User: What chemical problem does this site on SdhE, an FAD assembly factor from a Rhodospirillaceae bacterium, pose for an antibody Fv?

Target: MDDRRKRILYRANHRGMTETDRLLGGFADAHLDAMTGPELDEFELLLDQGDNELLSWILADAPDNPDFAGNLVLKRIIAFKNNL

Starting design: VH: QVQLQQSDAELVKPGASVKISCKASGYTFTSNRMHWVKQKPEQGLEWIGYISPSWGIAKYNEKFKGKATLTADKSSSTAYMQLNSLTSEDSAVYFCKMELKQYWGQGTTLTVSS VL: DIVMTQSQKFMSTSLGNRVSVTCKASQNVLIFLAWFQQKPGQSPKTLIYSISKRKSGVPDRFTGSGSGTDFTLTINNVQSEDLAEYFCQQGLSTSLTFGGGTKLEIK

Model: The largely helical surface mixes opposite charges, Glu19, Arg22 and Asp29, with hydrophobic residues such as Leu9, Leu23 and Leu84. A binder must cover the oily patches without stranding polar groups. Every structure and outcome here is computed, with no binding measured. Numbering runs sequentially along each chain; binder residues are marked VH or VL, and the rest are the target's.

User: One candidate has tyrosine in place of VL Phe32, which packs against Leu23 and Leu84, and aspartate in place of VL Ser93, which grazes Arg22. What happens?

Model: The predicted effect is strongly negative, and no reliable complex emerges. A hydroxyl may suit those leucines poorly, but either change could be responsible.

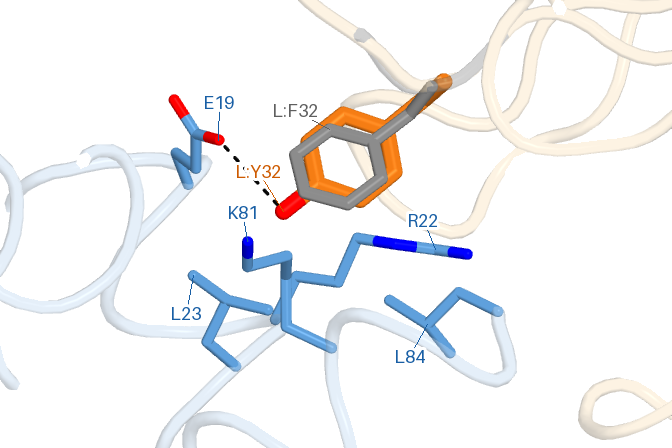
Tyrosine in place of VL Phe32 near Leu23 and Leu84, with old side chains gray, new ones orange and target residues blue. These views use one predicted model apiece and draw its polar contacts as dashes; the discussion ignores those that don't recur across predictions.

User: What about histidine in place of VH Arg33, which pairs with Asp29 but lies near Arg22, and glutamine in place of VL Ser50, which brushes Leu84?

Model: The predicted effect is positive, making this the running best. VH His33 hydrogen-bonds to Gly26's backbone, and VL Gln50 to the backbones of Lys81 and Leu84. VH Tyr50 also gains a bond to Asp29. Reduced charge repulsion and the new bonds could both contribute.

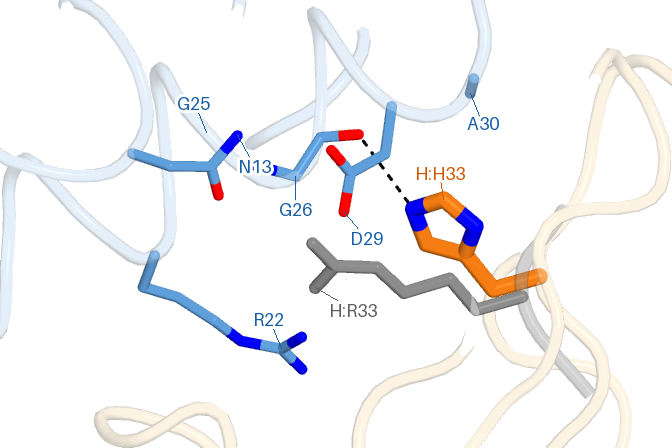
Histidine in place of VH Arg33, with Arg22, Gly26, Asp29 and Ala30.

User: And lysine in place of VL Leu92, which rests on Glu19, with isoleucine in place of VL Ser93, at the fringe of Thr18 and Arg22?

Model: Here the predicted effect is negative. The lysine forms a salt bridge with Glu19, but VH Trp55 loses its bond to Asp29's backbone. The new pairing may not repay the cost of shedding water, though the changes are not separated.

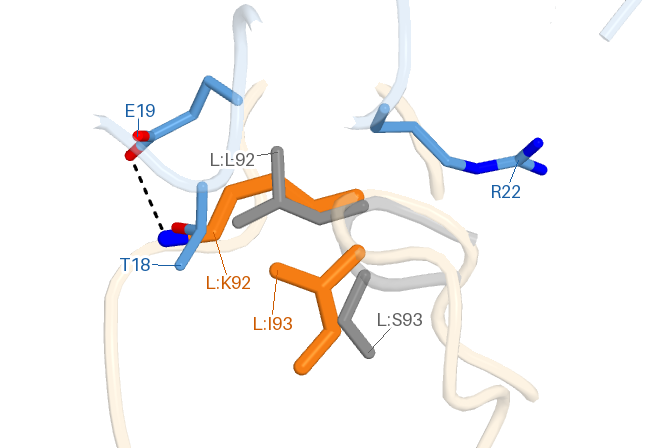
Lysine and isoleucine in place of VL Leu92 and Ser93, beside Thr18, Glu19 and Arg22.

User: Consider arginine in place of VH Ser52, which bonds to Asp29's backbone, and alanine in place of VL Tyr49, which skims Asn82 and Leu84.

Model: This has a large negative predicted effect. Arginine pairs with Asp29, but the serine's bond disappears, as do those from VH His33 and VH Tyr50. Crowding is plausible, and the alanine may also cost something.

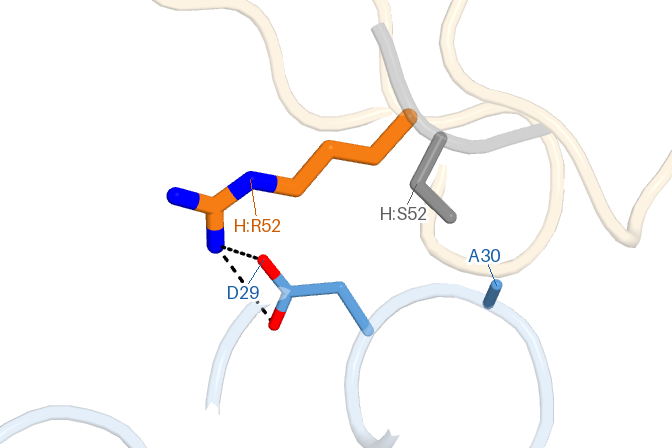
Arginine in place of VH Ser52, near Asp29 and Ala30.

User: How does glutamine fare in place of VH Leu100, which packs against Phe80, Asn83 and Leu84?

Model: Its predicted effect is positive, and it joins the running best. Only the Asn83 packing remains, so contacts do not explain the gain. An amide may suit this partly polar spot.

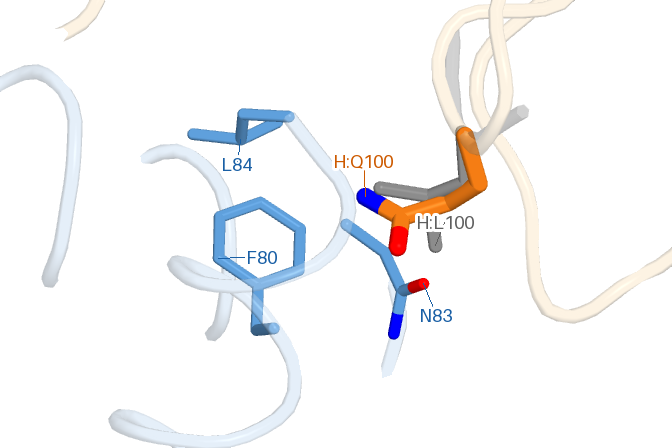
Glutamine in place of VH Leu100, with Phe80, Asn83 and Leu84.

User: Suppose we put tyrosine in place of VH Ser52, on Asp29's backbone, and leucine in place of VL Tyr49, near Asn82 and Leu84?

Model: The predicted effect is sharply negative. The new tyrosine bonds to the backbones of Asp29 and Ala30, and leucine meets Leu84, yet VH His33 and VH Tyr50 again lose their bonds. Bulk may displace these neighbours, although VL Tyr49 changes both times too.

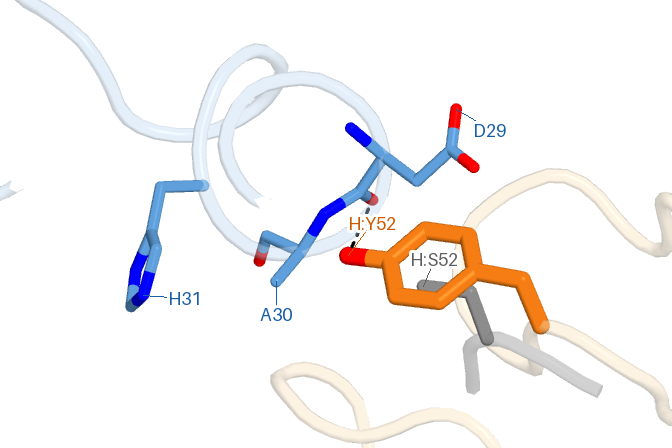
Tyrosine in place of VH Ser52, beside Asp29, Ala30 and His31.

User: What of threonine in place of VH Lys59, which bonds to Asn13 and pairs with Asp29, plus arginine in place of VH Gln100, against Asn83?

Model: The predicted effect is heavily negative, leaving no trustworthy pose. Threonine is uncharged and probably too short to replace lysine's links, but arginine may share the blame.

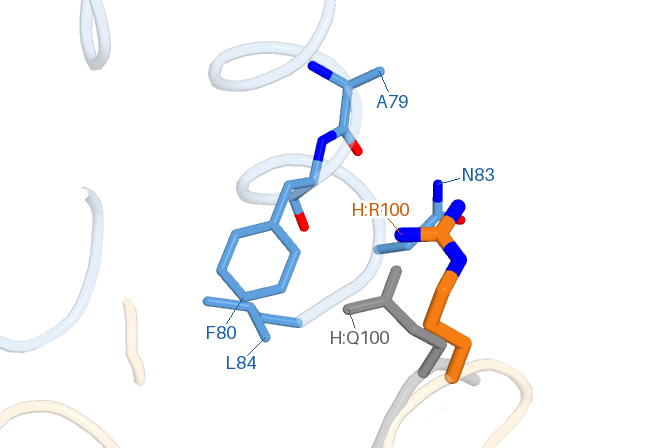
Arginine in place of VH Gln100, overlaid on the earlier design's pose near Phe80, Asn83 and Leu84.

User: And phenylalanine in place of VL Ile31, which only just reaches Lys81?

Model: A large negative effect is predicted. The ring packs against Leu59 and Lys81 while VL Leu30 leaves Leu55, suggesting that the extra bulk shifts the loop.

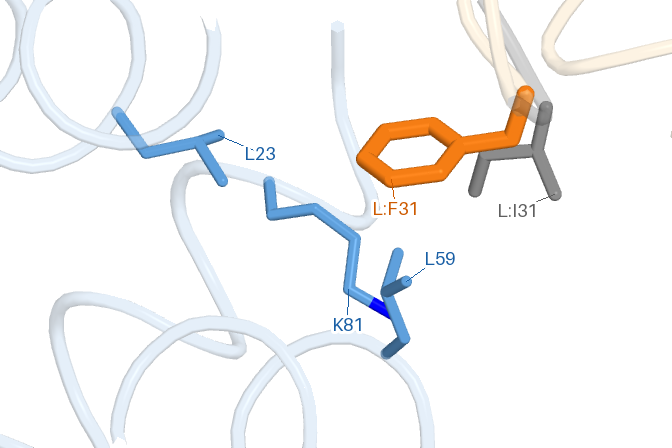
Phenylalanine in place of VL Ile31, among Leu23, Leu59 and Lys81.

User: Take serine in place of VL Gln50, which bonds to the Lys81 and Leu84 backbones, and serine in place of VL Gly91, whose backbone bonds to Arg22.

Model: The predicted effect is strongly negative. The Arg22 bond survives, but VL Ser50 makes neither of glutamine's bonds. That loss is a likely cause, though the glycine may matter too.

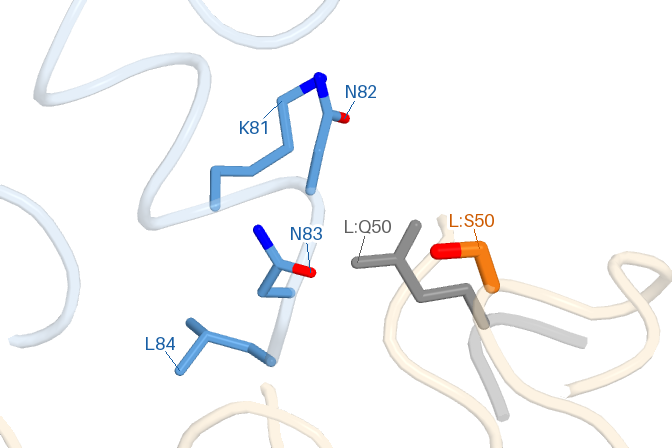
Serine in place of VL Gln50, facing Lys81 through Leu84.

User: What about isoleucine in place of VH His33, which bonds to Gly26's backbone and packs against Asp29 and Ala30?

Model: The predicted effect is positive, so the running best takes it on. Isoleucine keeps only the Ala30 contact, while VH Tyr50 now packs against Asp29. A compact hydrophobic group may fit alanine's methyl well enough to outweigh the lost bond.

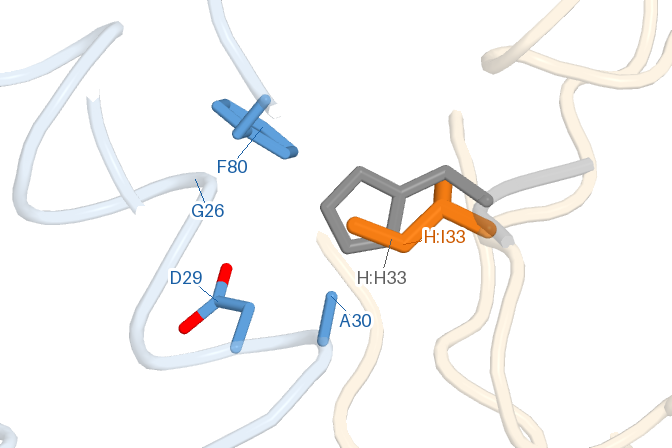
Isoleucine in place of VH His33, with Gly26, Asp29 and Ala30.

User: And threonine in place of VL Ser93, which lightly touches Thr18 and Arg22?

Model: The predicted effect is neutral, and serine stays. Threonine remains just as peripheral, so its methyl probably adds little.

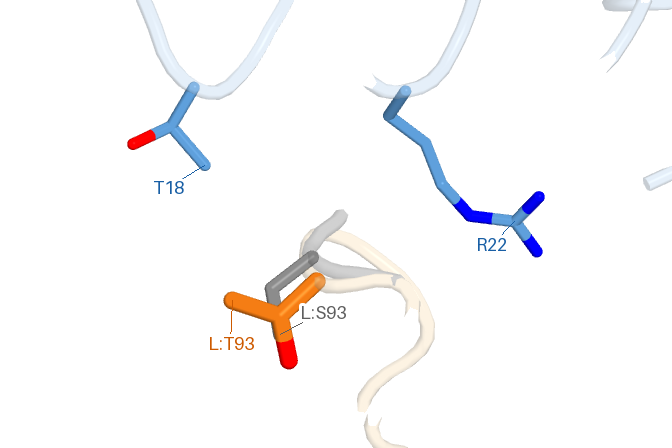
Threonine in place of VL Ser93, near Thr18 and Arg22.

User: How about phenylalanine in place of VL Leu92, which lies against Thr18 and Glu19?

Model: That gives a large negative predicted effect. Both contacts persist, and VL Leu30 leaves Leu55. The threonine candidate loses that contact harmlessly, so the contacts offer no clear explanation.

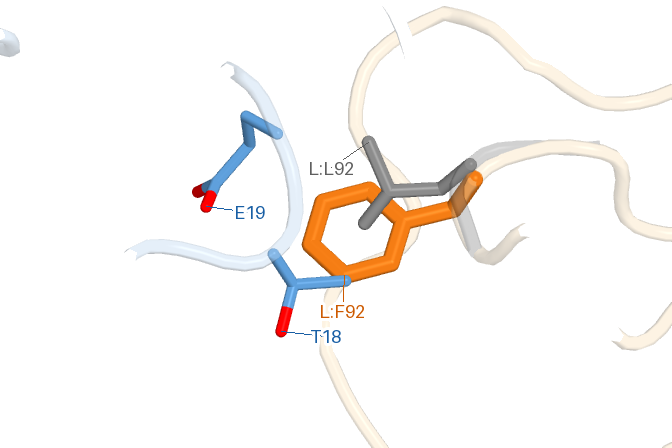
Phenylalanine in place of VL Leu92, beside Thr18 and Glu19.

User: And glutamate in place of that same VL Leu92?

Model: The predicted effect is steeply negative, with no dependable pose. Glu19 could repel it, but since lysine and phenylalanine candidates also fall behind, leucine's shape may matter as well.

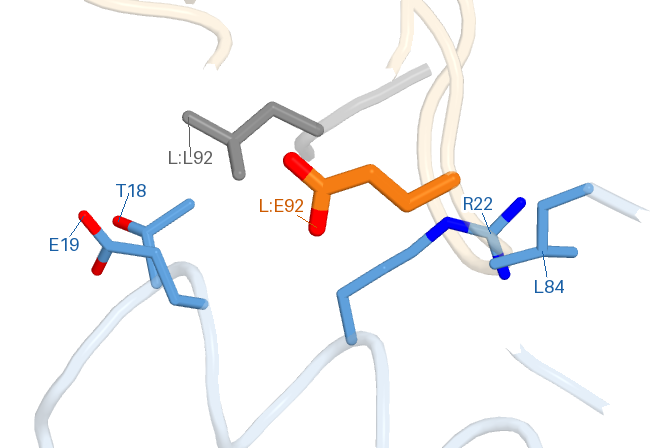
Glutamate in place of VL Leu92, overlaid on the earlier design's pose near Thr18, Glu19 and Arg22.

User: What follows from glutamate in place of VH Ser31 and histidine in place of VH Gln102? The old residues graze the target's His31 and Leu84, respectively.

Model: A positive effect is predicted, and both enter the running best. VH His102 packs against Leu84, VH Lys101 gains packing with Asn83, and the glutamate stays marginal. Better coverage of the chain's end may help, though neither change is tested alone.

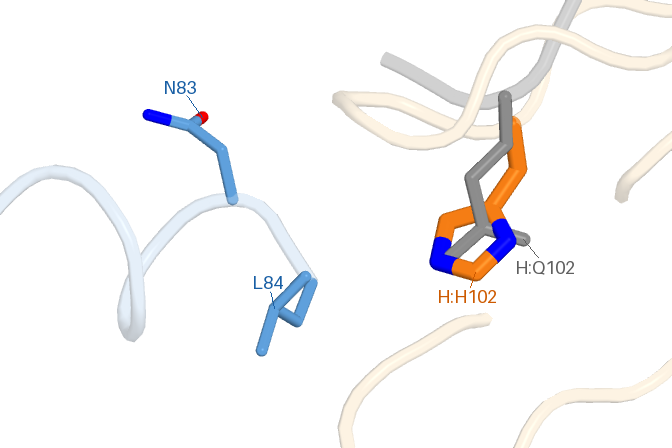
Histidine in place of VH Gln102, with Asn83 and Leu84.

User: Now glutamate in place of VL Gly91, the backbone partner of Arg22, with histidine in place of VL Leu92, on Thr18 and Glu19?

Model: The predicted effect is severely negative, and the complex cannot be placed with confidence. There may be little room at the glycine, but losing leucine could suffice.

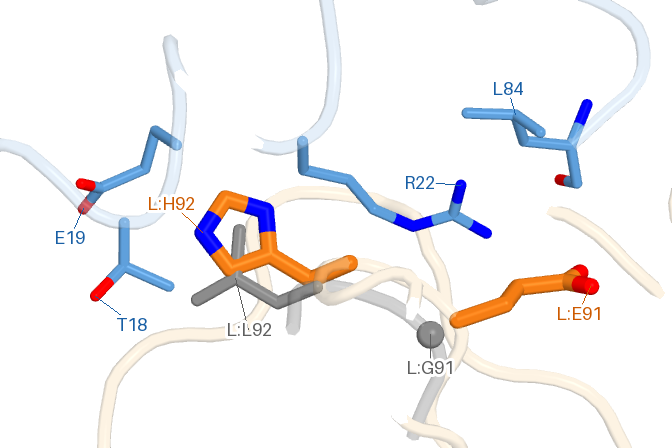
Glutamate and histidine in place of VL Gly91 and Leu92, overlaid on the earlier design's pose near Thr18, Glu19 and Arg22.

User: What does tyrosine do in place of VH Ile33, which sits against Ala30?

Model: Its predicted effect is strongly negative. It bonds to Asp29, but VH Tyr50 loses its own bond there, VH Ile57 leaves Leu9, and VH Lys59 releases Asn13. The large ring seems to disrupt an established network.

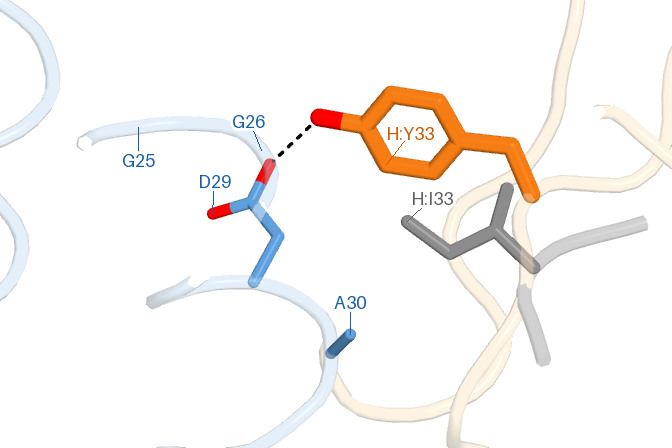
Tyrosine in place of VH Ile33, near Gly26, Asp29 and Ala30.

User: And tyrosine in place of VL Gln50, which packs against Asn82 and bonds to the Lys81 and Leu84 backbones?

Model: The predicted effect is large and negative, without a credible pose. A rigid ring probably cannot reproduce the flexible amide's two bonds.

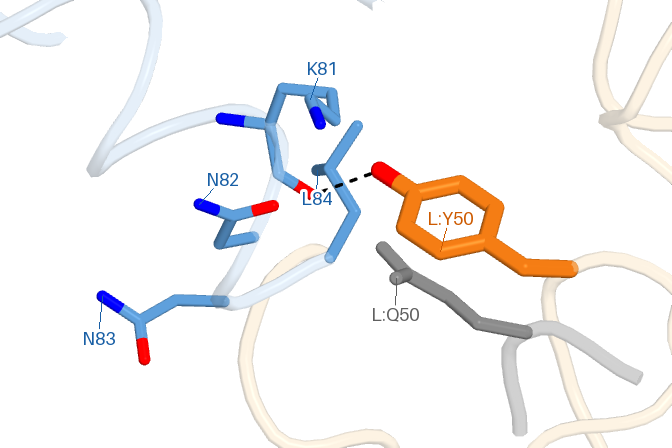
Tyrosine in place of VL Gln50, by Lys81 through Leu84.

User: What about threonine in place of VH Ser52, the partner of Asp29's backbone?

Model: The predicted effect is strongly negative. Threonine packs against Asp29 but loses the hydrogen bond. Together with the arginine and tyrosine candidates, this suggests a spot too tight for even an added methyl.

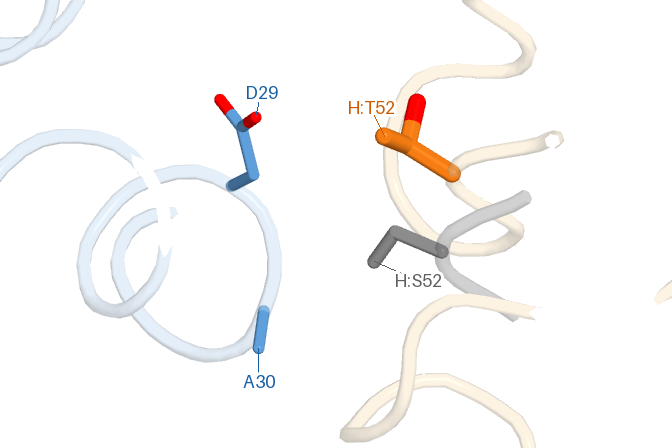
Threonine in place of VH Ser52, beside Asp29 and Ala30.

User: Which design comes out best overall?

Model: The one carrying VH Glu31, VH Ile33, VH Gln100, VH His102 and VL Gln50. It is predicted to be far better than the start, with a confidently modelled interface.

Final design: VH: QVQLQQSDAELVKPGASVKISCKASGYTFTENIMHWVKQKPEQGLEWIGYISPSWGIAKYNEKFKGKATLTADKSSSTAYMQLNSLTSEDSAVYFCKMEQKHYWGQGTTLTVSS VL: DIVMTQSQKFMSTSLGNRVSVTCKASQNVLIFLAWFQQKPGQSPKTLIYQISKRKSGVPDRFTGSGSGTDFTLTINNVQSEDLAEYFCQQGLSTSLTFGGGTKLEIK

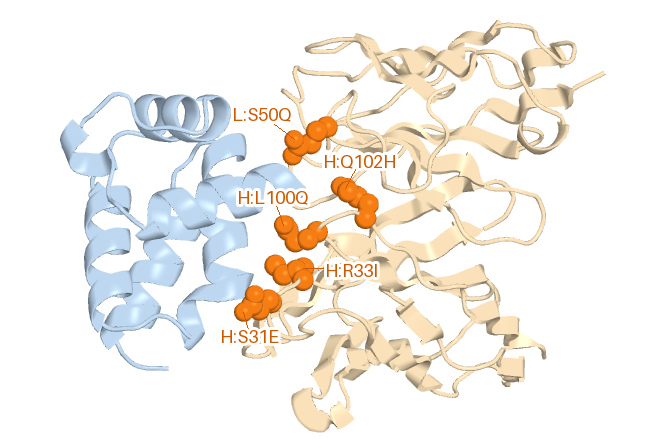
The final complex, with the target pale blue, the binder pale orange and side chains that differ from the start as orange spheres.

User: So what does this target want from a binder?

Model: Around Asp29, the predictions favor a polar network of VH Tyr50, a small VH Ser52 and a positive VH Lys59. Beside it, compact VH Ile33 meets Ala30, and hydrophobic VH Trp55 and VH Ile57 cover Leu9. Arg22 takes an acid, VH Glu99, and the backbone of VL Gly91, while VL Leu92 lies over Thr18 and Glu19.

At the target's C-terminal end, they favor amides that reach the backbone: VL Gln50 for Lys81 and Leu84, and VH Gln100, which bonds to Phe80 in the final model. The rings of VL Phe32 and VH His102 cover Leu84.

They disfavor enlarging VH Ser52, replacing VL Leu92, and big aromatic rings at VH 33, VL 31 or VL 50. A new salt bridge or hydrogen bond is no predicted gain in itself, especially when neighbouring bonds are lost.